The target was the putative deoxyribonuclease YcfH: MLIDSHCHLDFEALAADIEGVMARAAAAGVTGMVTISTWVDKFSTYADIAERFPNVWCSVGTHPHNADQELHIQTEDLVRLSAHPRCIAIGEAGLDYFYDNAPREAQEIGLRRHIAAARITRLPLVIHSRQADDDMAAILEEETGQGAFPFVLHCFTAGMDLAQRALALGGYISFSGIITFKNAKEIQDVAAMVPADRYLVETDAPYLAPIPHRGQSNEPSFVRHTAEKVAEIRGVTLEQVGRESTANFGRLFAKSGVK

The starting binder was a nanobody (VHH) of 122 residues: EVQLVESGGGVVQPGGSLRLSCAASGFTLFVYSNYWYRQAAGIERELIASIKREGRKKYVDSVKGRFTISRDNSENTMYLQMNSLRAEDTGLYYCASRADYTDPDEPDGNYWGQGTLVTVSS

Modelled complex:
């Protein structure tokens, strides 16, 4: 029993055969998934997908790549939209200094607005952080000083320092298919260190297919490969990773009702 | 095996148009970022257009407004539509793809085609 905590079911590669995607996920033991917002202006799309399938939830937020184009979105817009019964998270929001697609100032403004929404709603913030460890850690510590909020560092690609600082603030860490790649040593070290009650697994589909599917379009059923790698790293069974990550999911995404 | 194969190059008059194609095999084109480069004689290869895996497009100033990068996911093919061609556009055009989080045991994460020649002359 596995949950894909982060995918993009609205993207063409998945949406074009969503019935097949869901069937393959079920056959692989994937019992739930969260389709994550990249545009607040597309919230109805994510919510409609979540309403079609009882085991699909959604989020509301502005991906950092889009931050400068959604500066009109305020904290109160996120709070209002997140009231939808199938919306269980704020996000995806954060910092991406690798692609650097939006001005960093706009990314930070968006991130802080999403943090404020997570603080108000008590819904978890799904955080994107890429090559921005120092700024992300500092922002999370500063904002937690103004009031705690639940969060997860999704698709973890950062170093041990950000991982430890996030965990100290009560955050969760989510591992994607990157953990299966040969150059993922530092990410694998984090997976070995993270407490049993603070990690999740995800695909970030349609991107980042784990080995042996690298270079292919990713999908929720492939999260099983990521979970198997986490199990190998931690020296436990796949079943135990499934139990631990599902319990962690239910705790972090309490609105899902998953136990 | 990963392959990128360019086509569509040729000889064209100034002001004319060409459409270059880059067909990918061995991987799914849209899961990576994709690029067009060109190389004029005696000059290092220069990036001229990109389409990121999420669809965001960028162009260098010298081609902006004249060239359009696009991708057909059903054909696993990327295109470069080149309009209002000028003599200085003459060169060898390469497509490339960059894998995110490159495996250390693989090439440097940039996969290259062989190139297709564009000649703009009267």
């Amino acid at each position: 029993m596995l949950i894909d905590s982060h995918c993009h079911l609205d993207f063409e590669a998945l949406a074009a055969d969503i019935e097949g995607v869901m069937a393959r996920a079920a056959a692989a033991g994937v019992t739930g998934m969260v389709t994550i917002s990249t545009w607040v202006d597309k919230f109805s799309t994510y919510a409609d997908i979540a309403e079609r399938f009882p085991n699909v939830w959604c989020s509301v937020g502005t991906h950092p790549h889009n931050a400068d184009q959604e500066l009109h979105i305020q904290t109160e817009d996120l709070v209002r939209l997140s009231a939808h019964p199938r919306c269980i998270a704020i996000g995806e929001a954060g910092l991406d200094y690798f692609y650097d697609n939006a001005p960093r100032e706009a990314q930070e403004i968006g991130l802080r607005r999403h943090i404020a929404a997570a603080r108000i709603t008590r819904l978890p913030l799904v955080i994107h952080s890429r090559q921005a460890d120092d700024d992300m850690a500092a922002i999370l510590e500063e904002e937690t000083g103004q009031g705690a909020f639940p969060f997860v560092l999704h698709c973890f690609t950062a170093g041990m320092d950000l991982a430890q600082r996030a965990l100290a603030l009560g955050g969760y860490i989510s591992f994607s298919g990157i953990i299966t790649f040969k150059n993922a040593k530092e990410i694998q070290d984090v997976a070995a260190m993270v407490p049993a009650d603070r990690y999740l697994v995800e695909t970030d589909a349609p991107y980042l297919a784990p080995i042996p599917h690298r270079g292919q379009s990713n999908e929720p059923s492939f999260v099983r490969h990521t979970a198997e790698k986490v199990a190998e790293i931690r020296g436990v069974t796949l079943e135990q990773v499934g139990r631990e990550s599902t319990a962690n999911f239910g705790r972090l995404f309490a609105k899902s009702g998953v136990k | 095996e990963v392959q990128l194969v360019e086509s569509g190059g040729g000889v064209v008059q100034p002001g004319g148009s060409l459409r270059l194609s880059c067909a990918a095999s061995g991987f799914t084109l849209f899961v990576y970022s994709n690029y067009w480069y060109r190389q004029a004689a005696g000059i290092e290869r220069e990036l001229i257009a990109s389409i990121k895996r999420e669809g965001r497009k960028k162009y260098v100033d010298s081609v902006k407004g004249r060239f359009t990068i696009s991708r057909d996911n059903s054909e696993n093919t990327m295109y470069l539509q080149m309009n209002s061609l000028r003599a200085e556009d003459t060169g060898l055009y390469y497509c490339a793809s960059r894998a995110d989080y490159t495996d250390p045991d693989e090439p440097d994460g940039n996969y290259w085609g062989q190139g297709t020649l564009v000649t703009v002359s009267s």

The site consisted mostly of target loops, which presented aromatic residues (Y99, F181, Y207), basic residues (R130, K182, R214) and the backbone around G215. The nanobody's CDR1 loop lay along target G215 to S217, CDR2 reached target N101 and Y207, and CDR3 met the basic residues. Numbering is sequential along each chain and follows no antibody scheme. All structures and outcomes were computed predictions, and none was measured in a laboratory.

The first candidate swapped E to D at position 106, in CDR3, and the modelled interface improved. The glutamate had formed a salt bridge with target R214, whereas the shorter aspartate only grazed R214 and N183. Binder K52 gained contact with target Y99, and binder T102 lost its backbone hydrogen bond to target N183. These changes did not readily explain the gain. The candidate became the current lead.

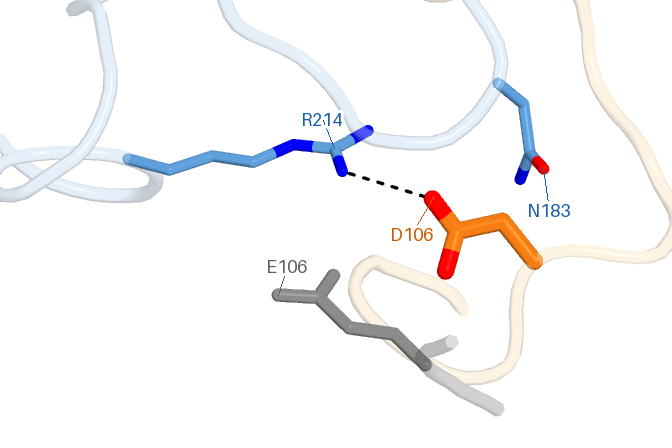
E to D at position 106 near target N183 and R214, with the old binder laid onto the new pose (old side chain gray, new one orange, target residues blue). The close-ups each come from a single predicted structure, whose polar contacts are dashed; the discussion ignores those that don't recur across predictions.

Swapping Y to Q at position 32 together with D to Y at position 108 was predicted to be damaging. The glutamine lost the contact that binder Y32 had made with target G215, and binder V31 left G215 too, replacing binder F30 against target Y207. The new tyrosine lay against target R214 and hydrogen-bonded to its backbone, but this apparently did not offset the disturbance in CDR1.

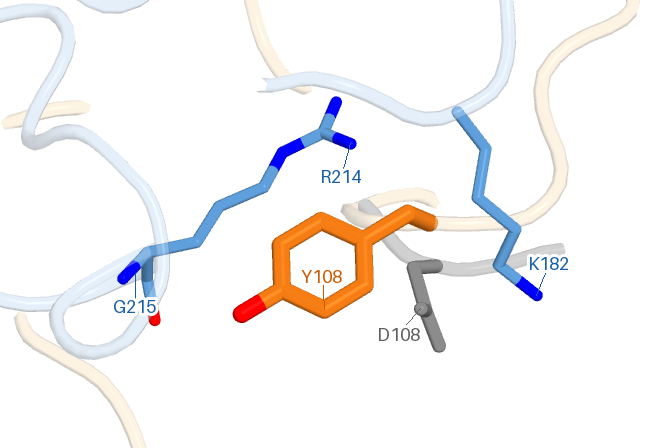
D to Y at position 108, with target K182, R214 and G215.

With F to S at position 30 and D to R at position 100, the modelled interface deteriorated sharply. The binder could no longer be placed reliably. Its F30 had rested against target A13, P206, Y207 and S217, and its D100 had formed a hydrogen bond with target Y99 and a salt bridge with R130. Removing the ring or setting one arginine against another could each have been responsible.

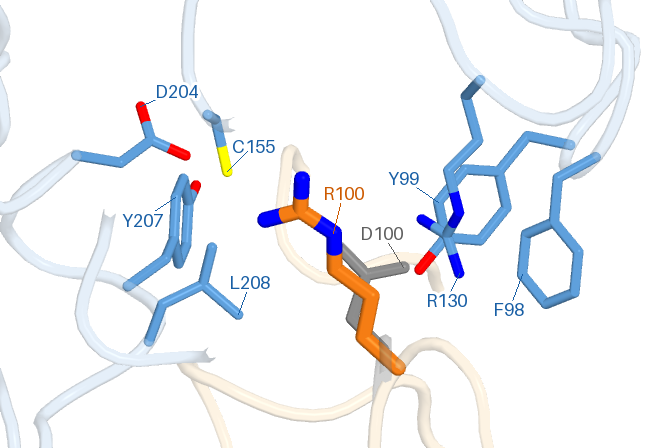
D to R at position 100, laid onto the earlier pose among target residues including Y99, R130 and Y207.

A single swap, D to K at position 108, was predicted to be harmful. The aspartate had lain at the edge of target R214, while the lysine found no lasting partner, and binder V31 lost contact with target G215. A positive charge probably sat poorly beside the arginine, even where direct contact had been marginal.

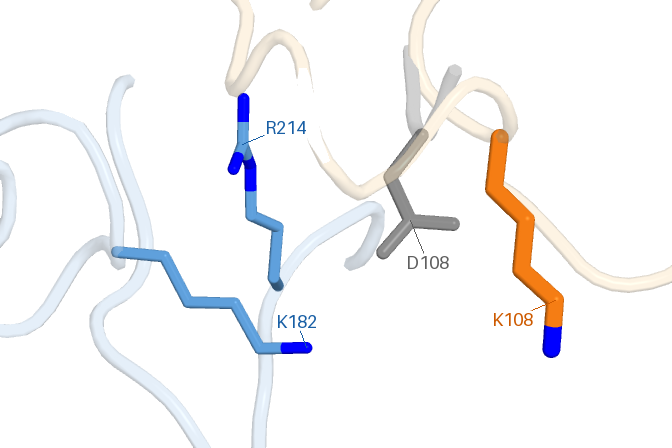
D to K at position 108, with target K182 and R214.

After T to Y at position 102, the modelled interaction became much weaker. The threonine had made no consistent contact, whereas the tyrosine lay against target F98, R130 and T157 with the binder in a different pose. The large ring may not have fitted the original arrangement, and its new contacts did not make a better interface.

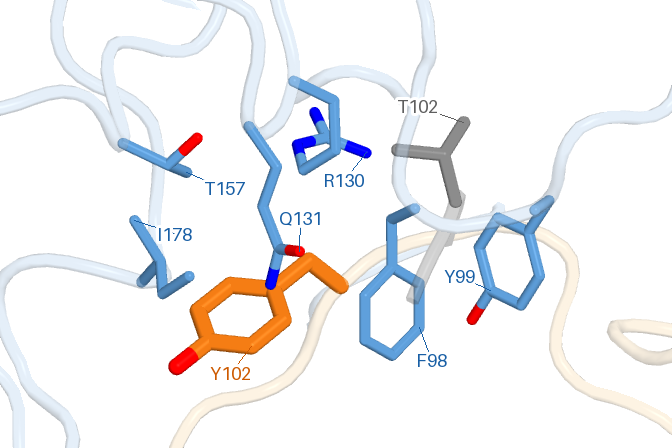
T to Y at position 102 near target F98, R130 and T157, with the old binder laid onto the new pose.

Changing D to T at position 100 was predicted to be damaging. Threonine stayed against target Y99 and hydrogen-bonded to target R130 through its own backbone, but the hydrogen bond to Y99 and the salt bridge to R130 disappeared. This isolated swap suggested that the carboxylate itself mattered.

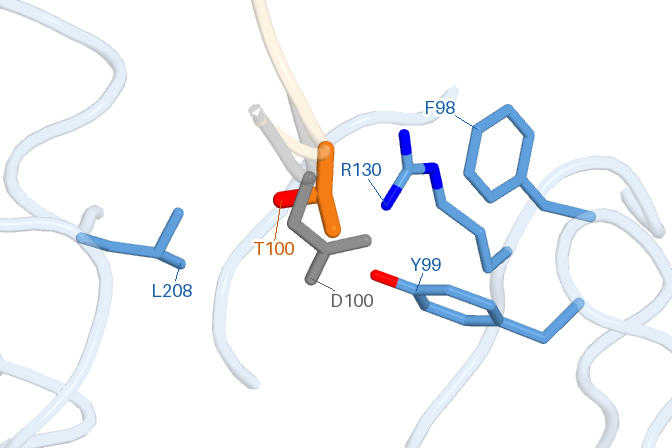
D to T at position 100, with target F98, Y99, R130 and L208.

The pairing of T to S at position 102 and D to G at position 103 was predicted to be tolerated, and the current lead was retained. Serine brushed target N183 and R214, while glycine kept only a trace of the aspartate's contact with N183. Neither original side chain seemed essential in this design.

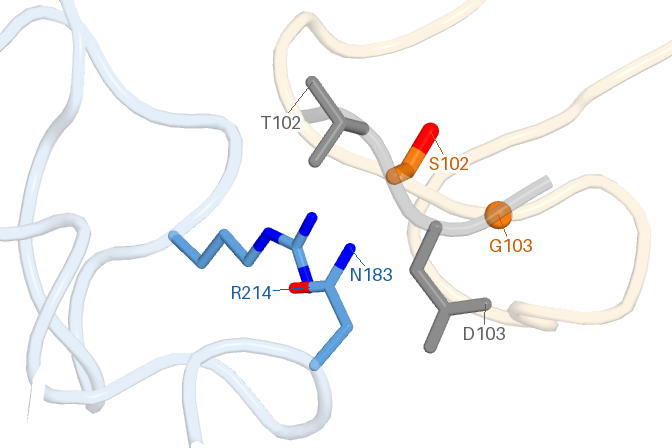
T to S at position 102 and D to G at position 103 near target N183 and R214, with the old binder laid onto the new pose.

Combining D to E at position 100 with D to G at position 106 was predicted to be very harmful. Glutamate kept the hydrogen bond to target Y99 but lost the salt bridge to R130, which suggested that length mattered as well as charge. Glycine gave up faint contacts with target N183 and R214 and may have loosened the loop, so the cost could not be assigned to either swap.

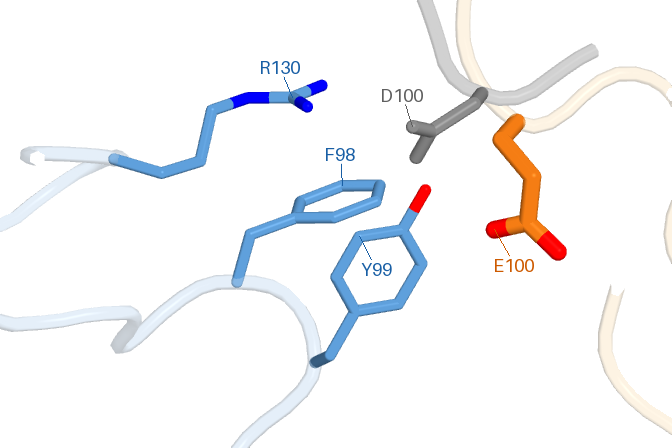
D to E at position 100, with target F98, Y99 and R130.

The next candidate carried R to W at position 53 and D to E at position 106, and its modelled interface deteriorated greatly. No dependable binding arrangement emerged. Binder R53 had lain against target Y207, where a rigid indole may have been hard to accommodate, and the second swap undid the earlier gain at position 106.

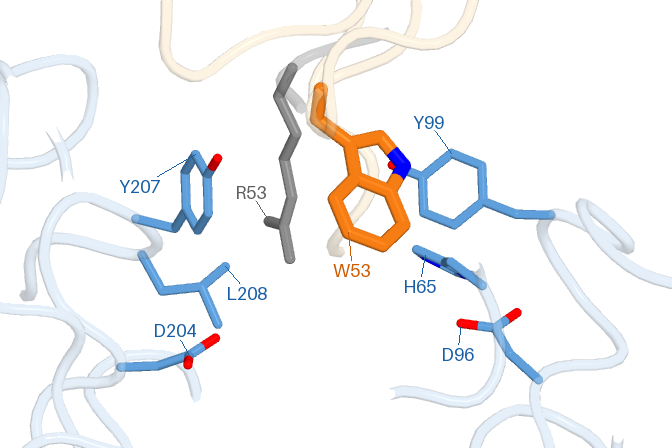
R to W at position 53, laid onto the earlier pose among target residues including H65, Y99 and Y207.

Swapping K to T at position 57, in CDR2, was predicted to be harmless. Neither residue engaged the target consistently, in keeping with the unchanged outcome, and the swap was not carried forward.

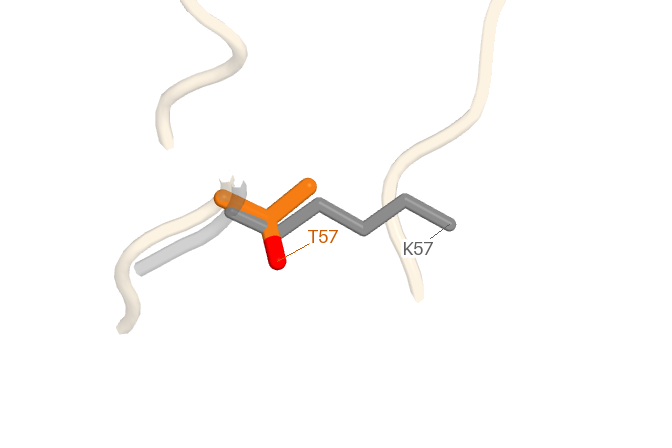
K to T at position 57, with no target residue close enough to be drawn.

With A to V at position 99 and Y to W at position 101, the modelled interaction became weaker. Valine, like alanine, only skimmed target R214. Tryptophan kept the tyrosine's contacts with target I178, F181 and N183 and also reached T157 and I187, but binder D100 lost its salt bridge to target R130. The larger ring may have gained surface at its neighbour's expense, although the swaps were not separated.

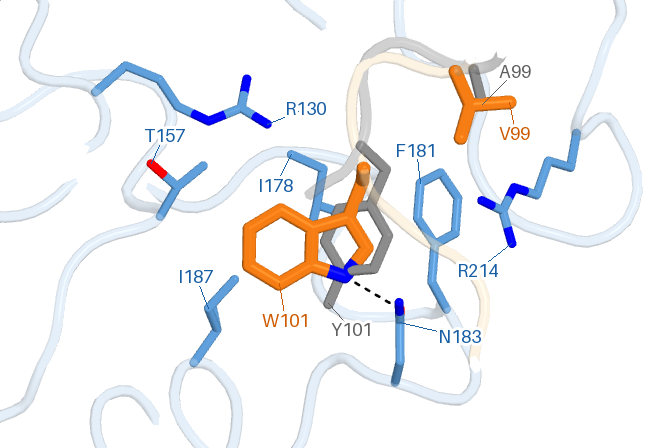
Y to W at position 101 and A to V at position 99, with target residues including R130, I178, F181 and R214.

Together, Y to F at position 32 and K to D at position 52 were predicted to be advantageous, and both entered the current lead. Phenylalanine preserved the contact with target G215 without a hydroxyl. Aspartate gave up the lysine's contact with target Y99 and only approached N101. Binder F27 and V31 also drew back from target G215, and binder E54 lost its hydrogen bond to target N101. These losses left the improvement unexplained.

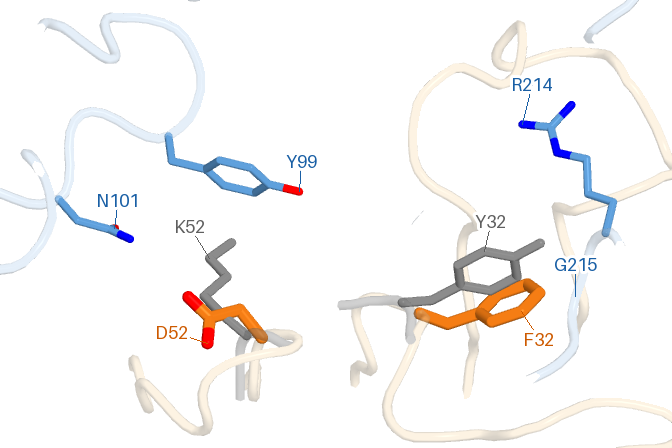
Y to F at position 32 and K to D at position 52, with target Y99, N101, R214 and G215.

On that background, D to Q at position 52 and A to L at position 99 made the modelled interaction stronger, and this candidate became the current lead. The longer, neutral glutamine lay against target Y99 and hydrogen-bonded to N101. Leucine settled against target R214 and G215, where alanine had scarcely reached R214. Backbone hydrogen bonds to R214 were lost from binder D100 and Y101 and gained from D108, and binder V31 met target Q216. Both new side chains plausibly filled gaps, though neither could be credited alone.

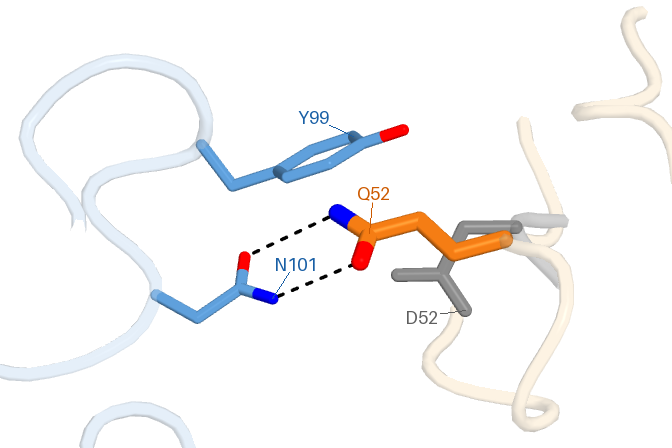
D to Q at position 52, with target Y99 and N101.

Swapping V to H at position 31 along with T to D at position 102 was predicted to be severely damaging. The binder's placement became uncertain. In the current lead, V31 fitted against target Y207, G215 and Q216, and T102 now hydrogen-bonded to target R214. Histidine may have been too large and polar for that niche, or another charge may have unsettled the already acidic CDR3.

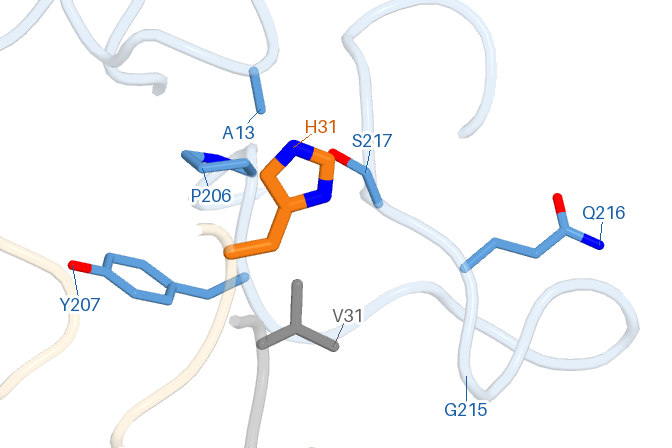
V to H at position 31, with target residues including Y207, G215 and Q216.

With T to E at position 28 and Y to G at position 101, the modelled interface deteriorated. Glutamate retained the backbone pairing with target G215 but traded a hydrogen bond to Q216 for one to the backbone of S217. The tyrosine had hydrogen-bonded to target R130 and nestled among R130, T157, I178, F181 and L208, whereas glycine made only glancing contacts. Binder T102 also lost its bond to target R214. The missing ring seemed the likelier cause, and new contacts from binder L99 and D103 did not compensate.

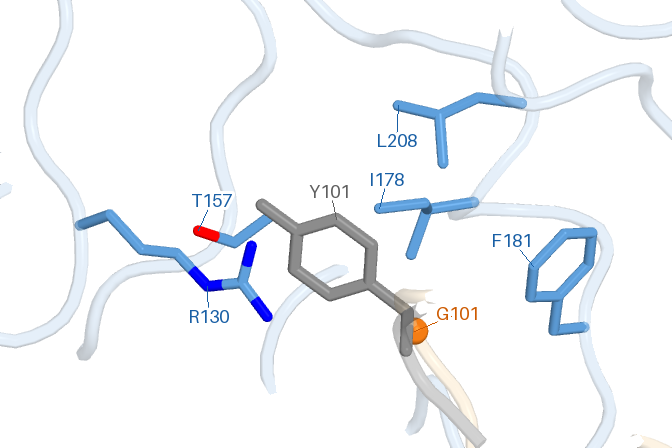
Y to G at position 101, with target R130, T157, I178, F181 and L208.

After F to N at position 30 and Y to S at position 101, the modelled interaction became far weaker. Asparagine held none of the phenylalanine's contacts around target P206 and Y207, and serine merely grazed target R130. The pose shifted, with binder V31 moving onto target P206 and S217 while binder G26 and T28 lost their hydrogen bonds to target Q216. Removing both rings probably deprived the binder of anchors in two separate loops.

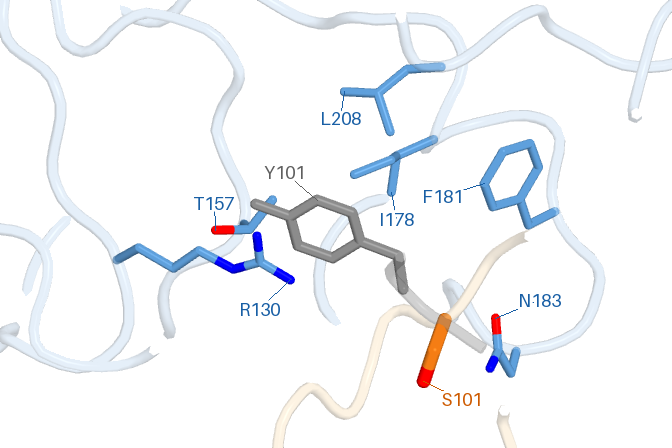
Y to S at position 101, with target residues including R130, I178 and F181.

Combining F to D at position 27 with S to G at position 33 was predicted to be very harmful. No trustworthy pose was obtained. Binder F27 had only brushed target G215 and Q216, as binder S33 had target Y99, so lost contacts hardly explained the result. The swaps may instead have disturbed the shape of CDR1.

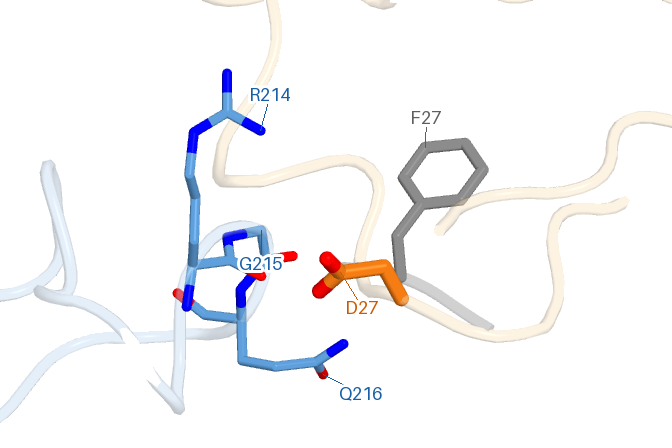
F to D at position 27, laid onto the earlier pose beside target R214, G215 and Q216.

The best design overall differed from the start by Y to F at position 32, K to Q at position 52, A to L at position 99 and E to D at position 106. Its interface was predicted with confidence and ranked far above that of the starting binder.

Its sequence was: EVQLVESGGGVVQPGGSLRLSCAASGFTLFVFSNYWYRQAAGIERELIASIQREGRKKYVDSVKGRFTISRDNSENTMYLQMNSLRAEDTGLYYCASRLDYTDPDDPDGNYWGQGTLVTVSS

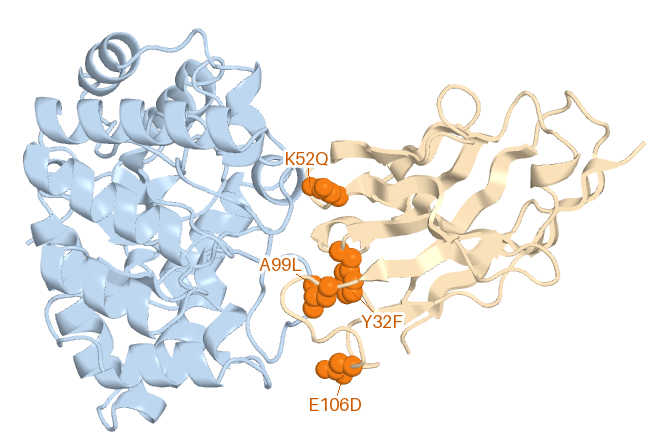
The whole final complex, with the target pale blue, the binder pale orange and the side chains that differ from the start as orange spheres.

Taken together, the predictions favoured two aromatic anchors on the binder: F30 against target A13, P206, Y207 and S217, and Y101 among target R130, T157, I178, F181 and L208. The evidence for both came from paired swaps. A single swap supported aspartate at position 100, where its short acidic side chain joined target Y99 and R130. Around this core, the preferred binder set nonpolar V31, F32 and L99 against target G215, paired the backbone of T28 with that same residue, and offered neutral, polar Q52 to target Y99 and N101. Aspartates at positions 106 and 108 formed salt bridges with target K182 and R214, respectively.

The predictions disfavoured lysine at binder position 108, a bulky ring at 102 and every change that cost D100 its salt bridge. They also went against combinations that removed the rings at 27, 30, 32 or 101, or introduced larger side chains at 31, 53 or 101. Threonine at 57 and smaller residues at 102 and 103 were tolerated. Additional contact was not enough in itself, and the favoured designs extended the interface while keeping its anchors in place.